Interviewer: The target is an EthD domain-containing protein from Hyphomicrobiales: MARMVVIYPTPENVEAFDRHYFEIHVPLAKKIPGLRKYEVSDGPIATPVGPSSIHRIGTLHFDDLAAIKKAFASPEGQAAAADRRLFAPDDSGVQMFLFDDRDV

The starting binder is a nanobody: QVQLQESGGGLVQPGGSLRLSCAASGFTVDDYAMSWVRQAPGEGREWVSDISGYLDVKYYADSVKGRFTIARDNVKNTLYLLMDSLKSDDTAVYYCARIDNDLWLLRRPAYWGQGTQVTVSS

In silico complex, binder last:
Amino acid sequence: MARMVVIYPTPENVEAFDRHYFEIHVPLAKKIPGLRKYEVSDGPIATPVGPSSIHRIGTLHFDDLAAIKKAFASPEGQAAAADRRLFAPDDSGVQMFLFDDRDV
Amino acid sequence: QVQLQESGGGLVQPGGSLRLSCAASGFTVDDYAMSWVRQAPGEGREWVSDISGYLDVKYYADSVKGRFTIARDNVKNTLYLLMDSLKSDDTAVYYCARIDNDLWLLRRPAYWGQGTQVTVSS
Repeated sequence: MARMVVIYPTPENVEAFDRHYFEIHVPLAKKIPGLRKYEVSDGPIATPVGPSSIHRIGTLHFDDLAAIKKAFASPEGQAAAADRRLFAPDDSGVQMFLFDDRDV
Repeated sequence: QVQLQESGGGLVQPGGSLRLSCAASGFTVDDYAMSWVRQAPGEGREWVSDISGYLDVKYYADSVKGRFTIARDNVKNTLYLLMDSLKSDDTAVYYCARIDNDLWLLRRPAYWGQGTQVTVSS
């Protein structure tokens, strides 16, 4: 199994971010080939040292890292990535991590 | 040490094609976001195209969409810009750049090549 974790810092306009995210971005991302599961954080994100500066964490599950590469080479993956730049530009502090996982 | 070396520029007529190359050393080109930027005489630098590290997500400035293609060759560790349907407005020095892969910071070029001249002249 592999996953892509996307971490969005709190935007200046939370309402506009959430509207675009759920109405436009999530539907685009669901079209990505090879996507097995798509989870998003619900409500405030807590930390043990106080309120988080992070607004949303999305997790996209795939069979392996090769599946993620193939997914984002597709037109659907390219479209989802292009849409991400619209509501969370590269200079917004958005973080993305891709990795294989295993049970321990 | 990180080095980037552009090549493939030249003189071409309007409507012509060129392929620019950016040979990378000191790092694996697939691991980083890479960029093409151009500078026309007397102008500031203009962003042309990006390709994301690892995923090959490709982005283009509106002025070049449909005419230019960014690509990587991981065997040769080289970034390409395929330019078709060239216009006089495309005349510039073209630079490749590596953008440090810090996803929570501003996308800023960390390393630049020396540039290659592209001249589109009738």

Where do they meet?

Designer: On a patch of target helices, strands and loops. Numbering is sequential along each chain, without an antibody scheme. In the binder's CDR2 loop, Tyr54, Leu55, Val57 and Tyr59 cover a largely nonpolar surface that includes target Phe72, Ala81 and Leu98. Binder Asp30 and Asp50 form salt bridges with target Lys69 and Arg85, respectively, while CDR3 lies along the target stretch from Asp90 to Met96. All structures and effects on binding here are a prediction model's presumably sensible guesses, not measurements.

Interviewer: What does Arg107Glu do in CDR3?

Designer: Predicted binding is essentially unchanged, so the starting design remains our reference, the best so far. The arginine rests against target Asp90, whereas the glutamate finds no lasting partner. That contact seems to count for little in this version of the loop.

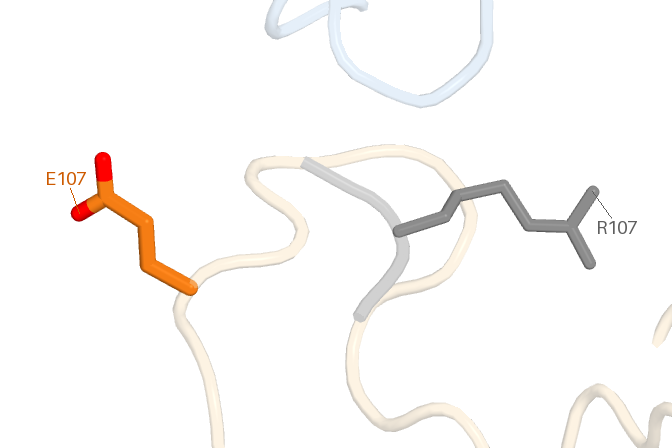
Arg107Glu is shown with the old binder laid onto the new pose, old side chain gray and new orange; target residues, blue in close-ups, are too distant to draw. Here and below, any dashes link polar atoms that lie close in one sampled model; the text follows the consensus of the predictions, so the two can differ.

Interviewer: And Tyr59Trp, in CDR2?

Designer: It is expected to help, and this mutant becomes the reference. Both rings lie against target Ala81 and Arg85. The larger indole probably covers more of the alanine's methyl group and the arginine's long side chain.

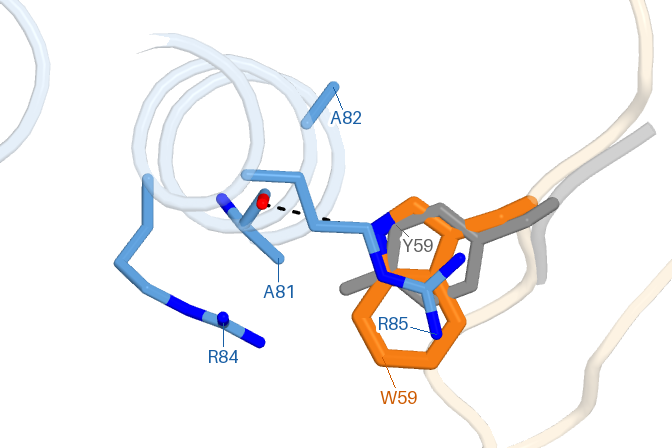
Tyr59Trp is shown with target Ala81, Ala82, Arg84 and Arg85.

Interviewer: How does Asp50Trp + Asp56Tyr fare?

Designer: Predicted binding is greatly reduced. In the reference, Asp50 pairs with target Arg85, and the backbone of Asp56 hydrogen-bonds to target Gln78. The mutant cannot be placed reliably on the target. Losing the salt bridge is a plausible cause, though either bulky ring could contribute.

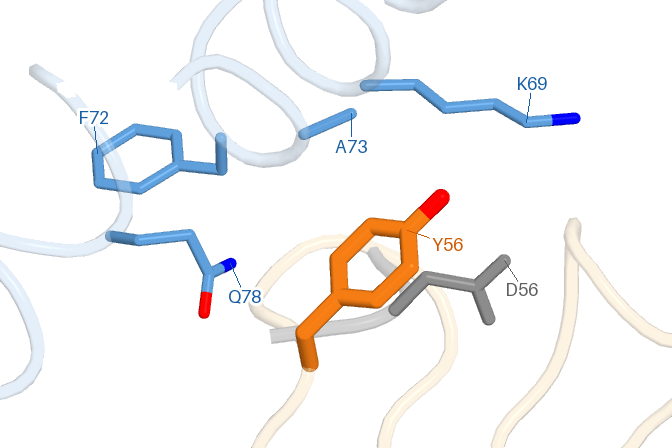
Asp56Tyr appears with target Lys69, Phe72, Ala73 and Gln78.

Interviewer: What about Asp56Glu?

Designer: That is expected to hurt. The charge and the backbone hydrogen bond to target Gln78 both survive. Elsewhere, binder Leu55 loses target Lys69, while binder Arg107 gains a salt bridge to target Asp90 but approaches the target's positive Arg85. The longer side chain may shift the fit, although no single contact explains the result.

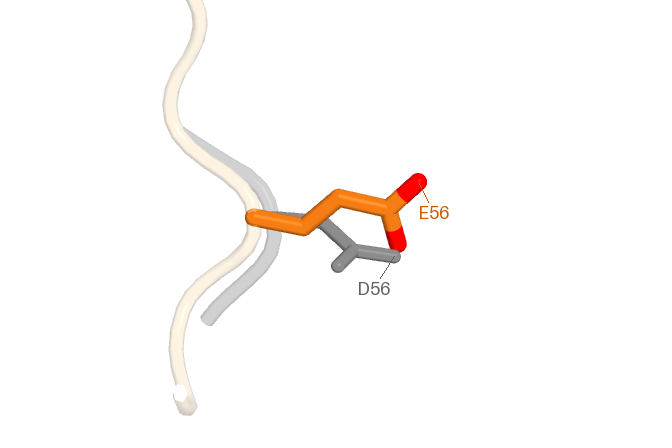
Asp56Glu is shown with no target residue near enough to draw.

Interviewer: What happens with Leu55Met + Leu106Asp?

Designer: Predicted binding is reduced. Leu55 nestles among target Ile68, Lys69, Phe72 and Leu98; methionine keeps the last two and reaches target Met4, but gives up the first two. Binder position 106, in CDR3, has no stable contact before or after. The altered packing or the added negative charge could be responsible.

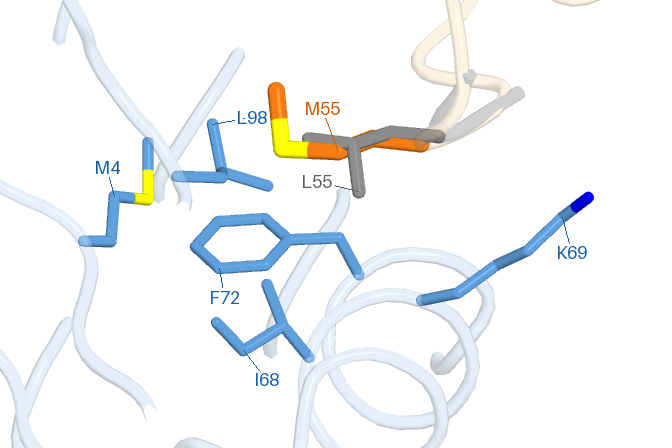
Leu55Met is drawn with target Met4, Ile68, Lys69, Phe72 and Leu98.

Interviewer: And Tyr54Leu + Arg107Gly?

Designer: The pair is expected to hurt badly. In the reference, Tyr54 leans on target Lys69 and Leu98, and Arg107 only grazes target Asp90 and Met96. No trustworthy arrangement emerges for the mutant. Removing the ring may cost packing, and glycine may loosen CDR3, but their effects cannot be separated.

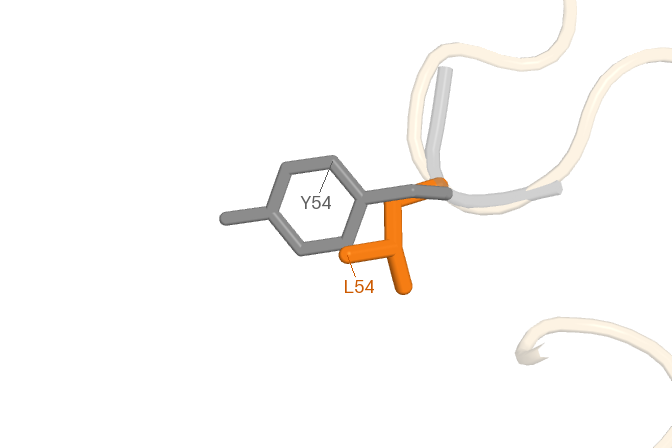
Tyr54Leu is shown with the old binder overlaid on the new pose and no target residue within drawing range.

Interviewer: What does Tyr54Met do alone?

Designer: It reduces predicted binding. The tyrosine's packing against target Lys69 and Leu98 gives way to a hydrogen bond from the binder backbone to that lysine. A flexible methionine is apparently a poor substitute for a broad, flat ring here.

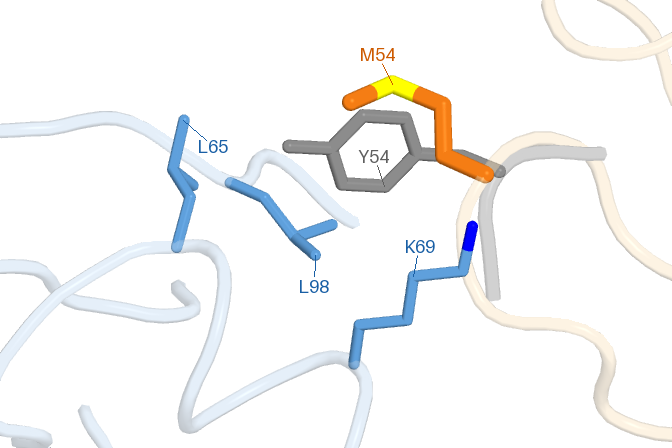
Tyr54Met appears with target Leu65, Lys69 and Leu98.

Interviewer: How about Asp50Glu + Tyr54Gln?

Designer: Predicted binding falls sharply, and the mutant's placement is uncertain. Glutamate keeps the charge that pairs with target Arg85 but changes its reach. Glutamine puts a polar amide where the ring meets target Lys69 and Leu98. Either could unsettle CDR2.

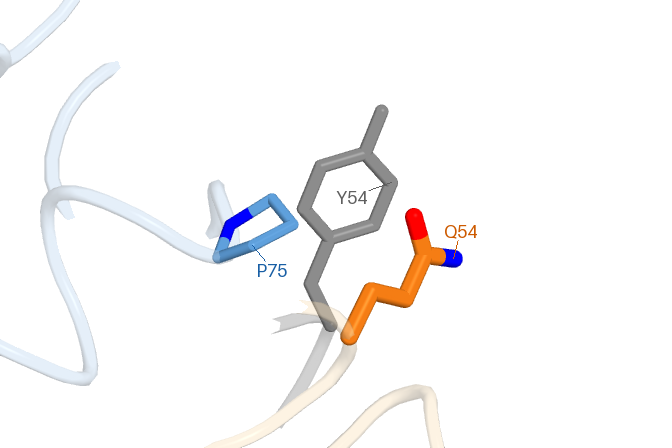
Tyr54Gln is shown with target Pro75, the old binder laid onto the new pose.

Interviewer: What comes of Val57Phe?

Designer: A large reduction in predicted binding. Valine fits against Phe72 and Ala81 on the target's helices, while the mutant has no dependable docked position. The likely inference is that this space accepts a small branched side chain and lacks room for a ring.

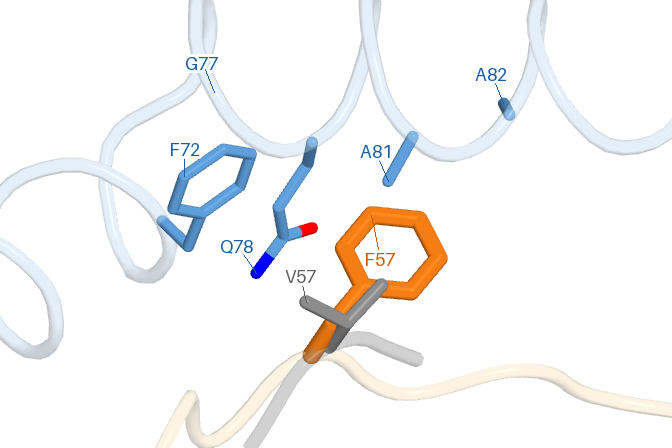
Val57Phe is drawn with target Phe72, Gly77, Gln78, Ala81 and Ala82.

Interviewer: And Leu55Tyr + Leu106Lys?

Designer: Predicted binding is about unchanged, so the reference still carries only Tyr59Trp. The new tyrosine keeps target Lys69, Phe72 and Leu98, trading Ile68 for Met4. The lysine brushes target Asp91, and binder Tyr54 picks up target Leu65. Position 55 seems able to house a ring, though a gain from one change could mask a loss from the other.

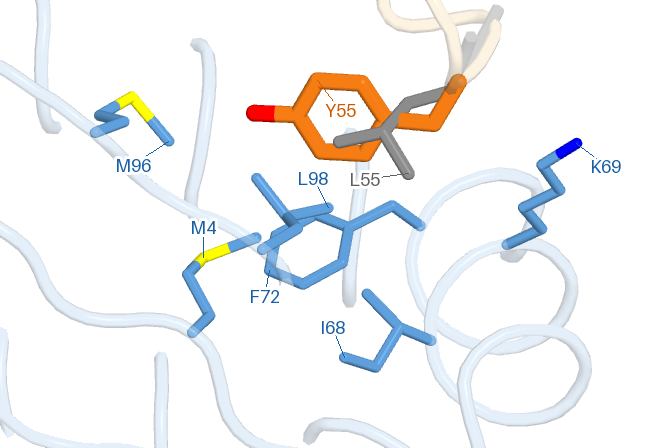
Leu55Tyr appears with target Met4, Ile68, Lys69, Phe72, Met96 and Leu98.

Interviewer: What about Leu105Phe + Leu106Arg?

Designer: Predicted binding is improved, and both changes enter the reference. Neither CDR3 leucine holds a steady contact, but the phenylalanine now lies on target Gly93 and Gln95, and the arginine on target Asp91. Binder Arg107 also gains a salt bridge and a backbone-to-backbone hydrogen bond with target Asp90. A ring plausibly suits the exposed backbone at a glycine, and positive charge suits this acidic loop, but neither change can take sole credit.

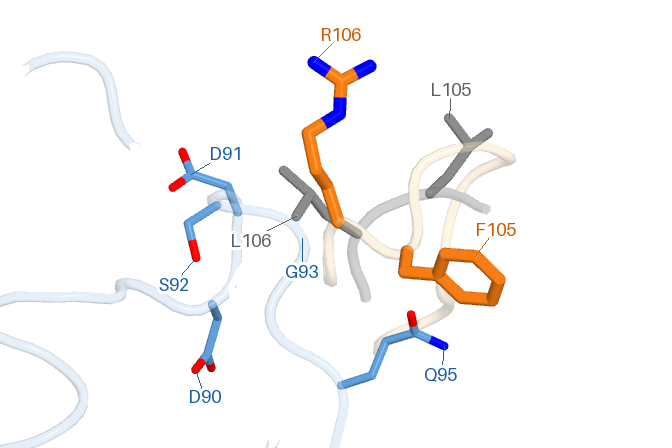
Leu105Phe + Leu106Arg is shown with target Asp90, Asp91, Ser92, Gly93 and Gln95.

Interviewer: How does Asp50Asn fare?

Designer: It is expected to hurt severely. Aspartate packs against target Arg85 and forms a salt bridge with it; asparagine loses both interactions and merely skims target Asp90. The two side chains are nearly the same size, which points to the charge as what matters, even with the target's negative Asp90 nearby.

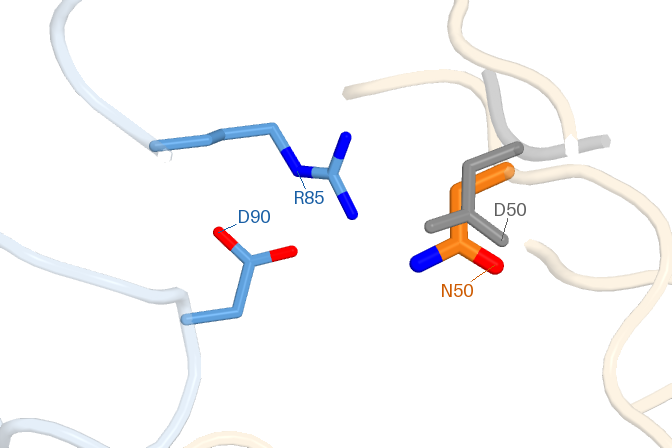
Asp50Asn is drawn with target Arg85 and Asp90.

Interviewer: What does Lys58Thr + Trp104Gln do?

Designer: It improves predicted binding, making this mutant the reference. Binder position 58 keeps its backbone hydrogen bond to target Gln78, and position 104 stays in glancing contact with target Gly93. The contacts do not explain the gain or show which change supplies it.

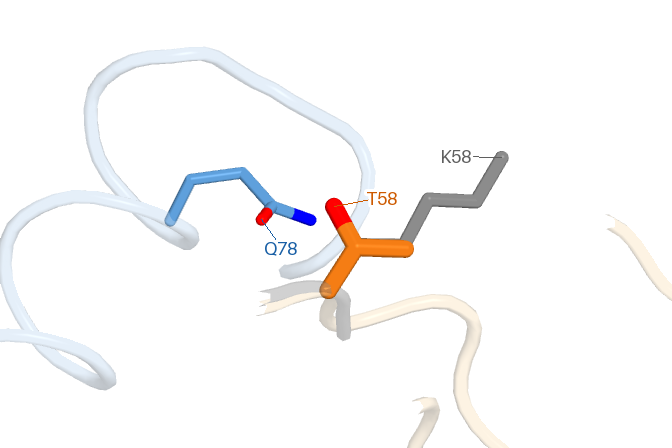
Lys58Thr appears with target Gln78.

Interviewer: And Val57Ile + Trp59Tyr?

Designer: Predicted binding is reduced. The partners stay the same: target Phe72 and Ala81 for position 57, and target Ala81 and Arg85 for position 59. Returning to the smaller ring probably undoes the earlier gain, though isoleucine's extra bulk may also play a part.

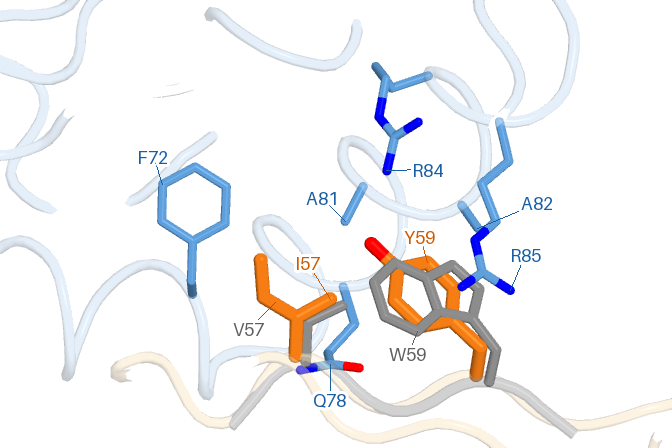
Val57Ile + Trp59Tyr is shown with target Phe72, Gln78, Ala81, Ala82, Arg84 and Arg85.

Interviewer: What happens with Asp30Gln + Trp59Gln?

Designer: Together they are expected to hurt a great deal. Position 30, in CDR1, only just reaches target Lys69 either way. Glutamine at 59 keeps target Arg85 but loses Ala81, and binder Asp50 loses its packing and salt bridge with that arginine. The ring may help hold the charge pair in place, although this mutant does not isolate that effect.

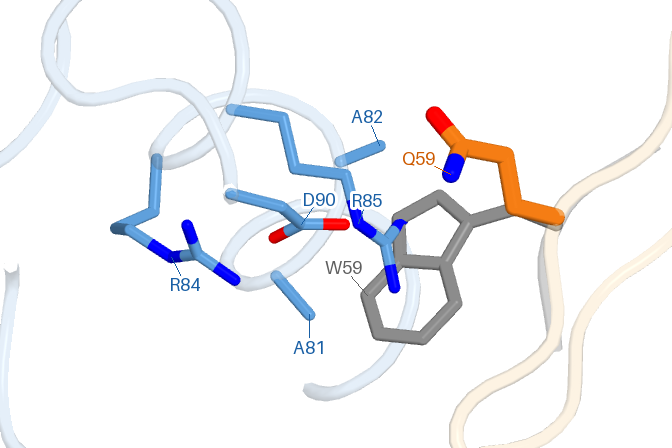
Trp59Gln is drawn with target Ala81, Ala82, Arg84, Arg85 and Asp90.

Interviewer: How about Arg107His?

Designer: It reduces predicted binding. Although close to the target's positive Arg84, the arginine forms a salt bridge with target Asp90. Histidine still touches that aspartate and hydrogen-bonds to its backbone, but the salt bridge goes, and binder Arg106 loses target Asp91. Since glutamate is tolerated here in the starting design, the arginine seems to matter more once the surrounding loop engages the target.

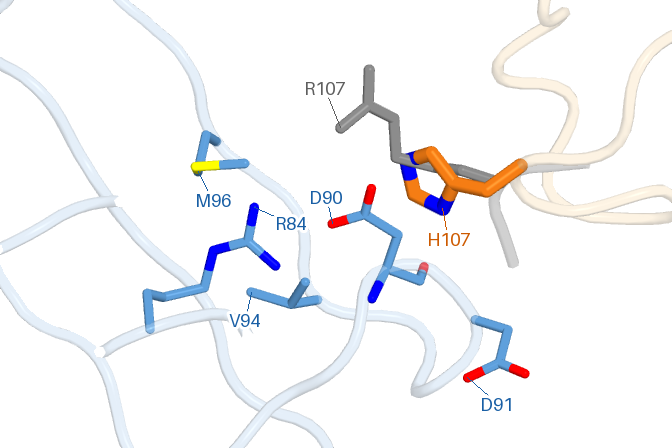
Arg107His appears with target Arg84, Asp90, Asp91, Val94 and Met96.

Interviewer: Which design is best overall?

Designer: The one carrying Lys58Thr + Tyr59Trp + Trp104Gln + Leu105Phe + Leu106Arg. Its predicted binding is greatly improved over the start, with moderate confidence in the modelled interface. Its sequence is: QVQLQESGGGLVQPGGSLRLSCAASGFTVDDYAMSWVRQAPGEGREWVSDISGYLDVTWYADSVKGRFTIARDNVKNTLYLLMDSLKSDDTAVYYCARIDNDLQFRRRPAYWGQGTQVTVSS

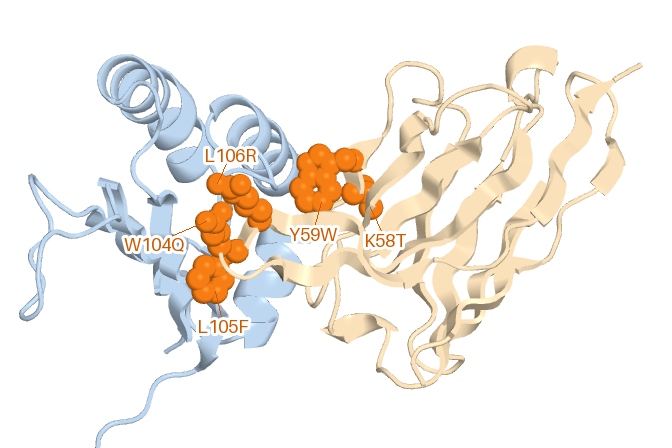
The whole final complex shows the target in pale blue and the binder in pale orange, with side chains that differ from the start as orange spheres.

Interviewer: What does this target want from a binder?

Designer: The predictions favor an interface carried by CDR2. Target Arg85 is best served by aspartate at binder position 50 and a large ring at 59, tryptophan over tyrosine. The surface around target Phe72 and Leu98 favors tyrosine at 54, leucine or possibly tyrosine at 55, and a compact valine at 57. Binder positions 56 and 58 hold target Gln78 through their backbones, yet aspartate is preferred to glutamate at 56.

In CDR3, the favored combination is phenylalanine at 105, against target Gly93 and Gln95, with arginines at 106 and 107 facing target Asp91 and Asp90. Binder Thr58 and Gln104 are favored as a pair, for unclear reasons. The predictions argue against neutralizing position 50, removing the rings at 54 or 59, crowding 57, or giving up the salt bridge at 107 once CDR3 lies against the acidic loop.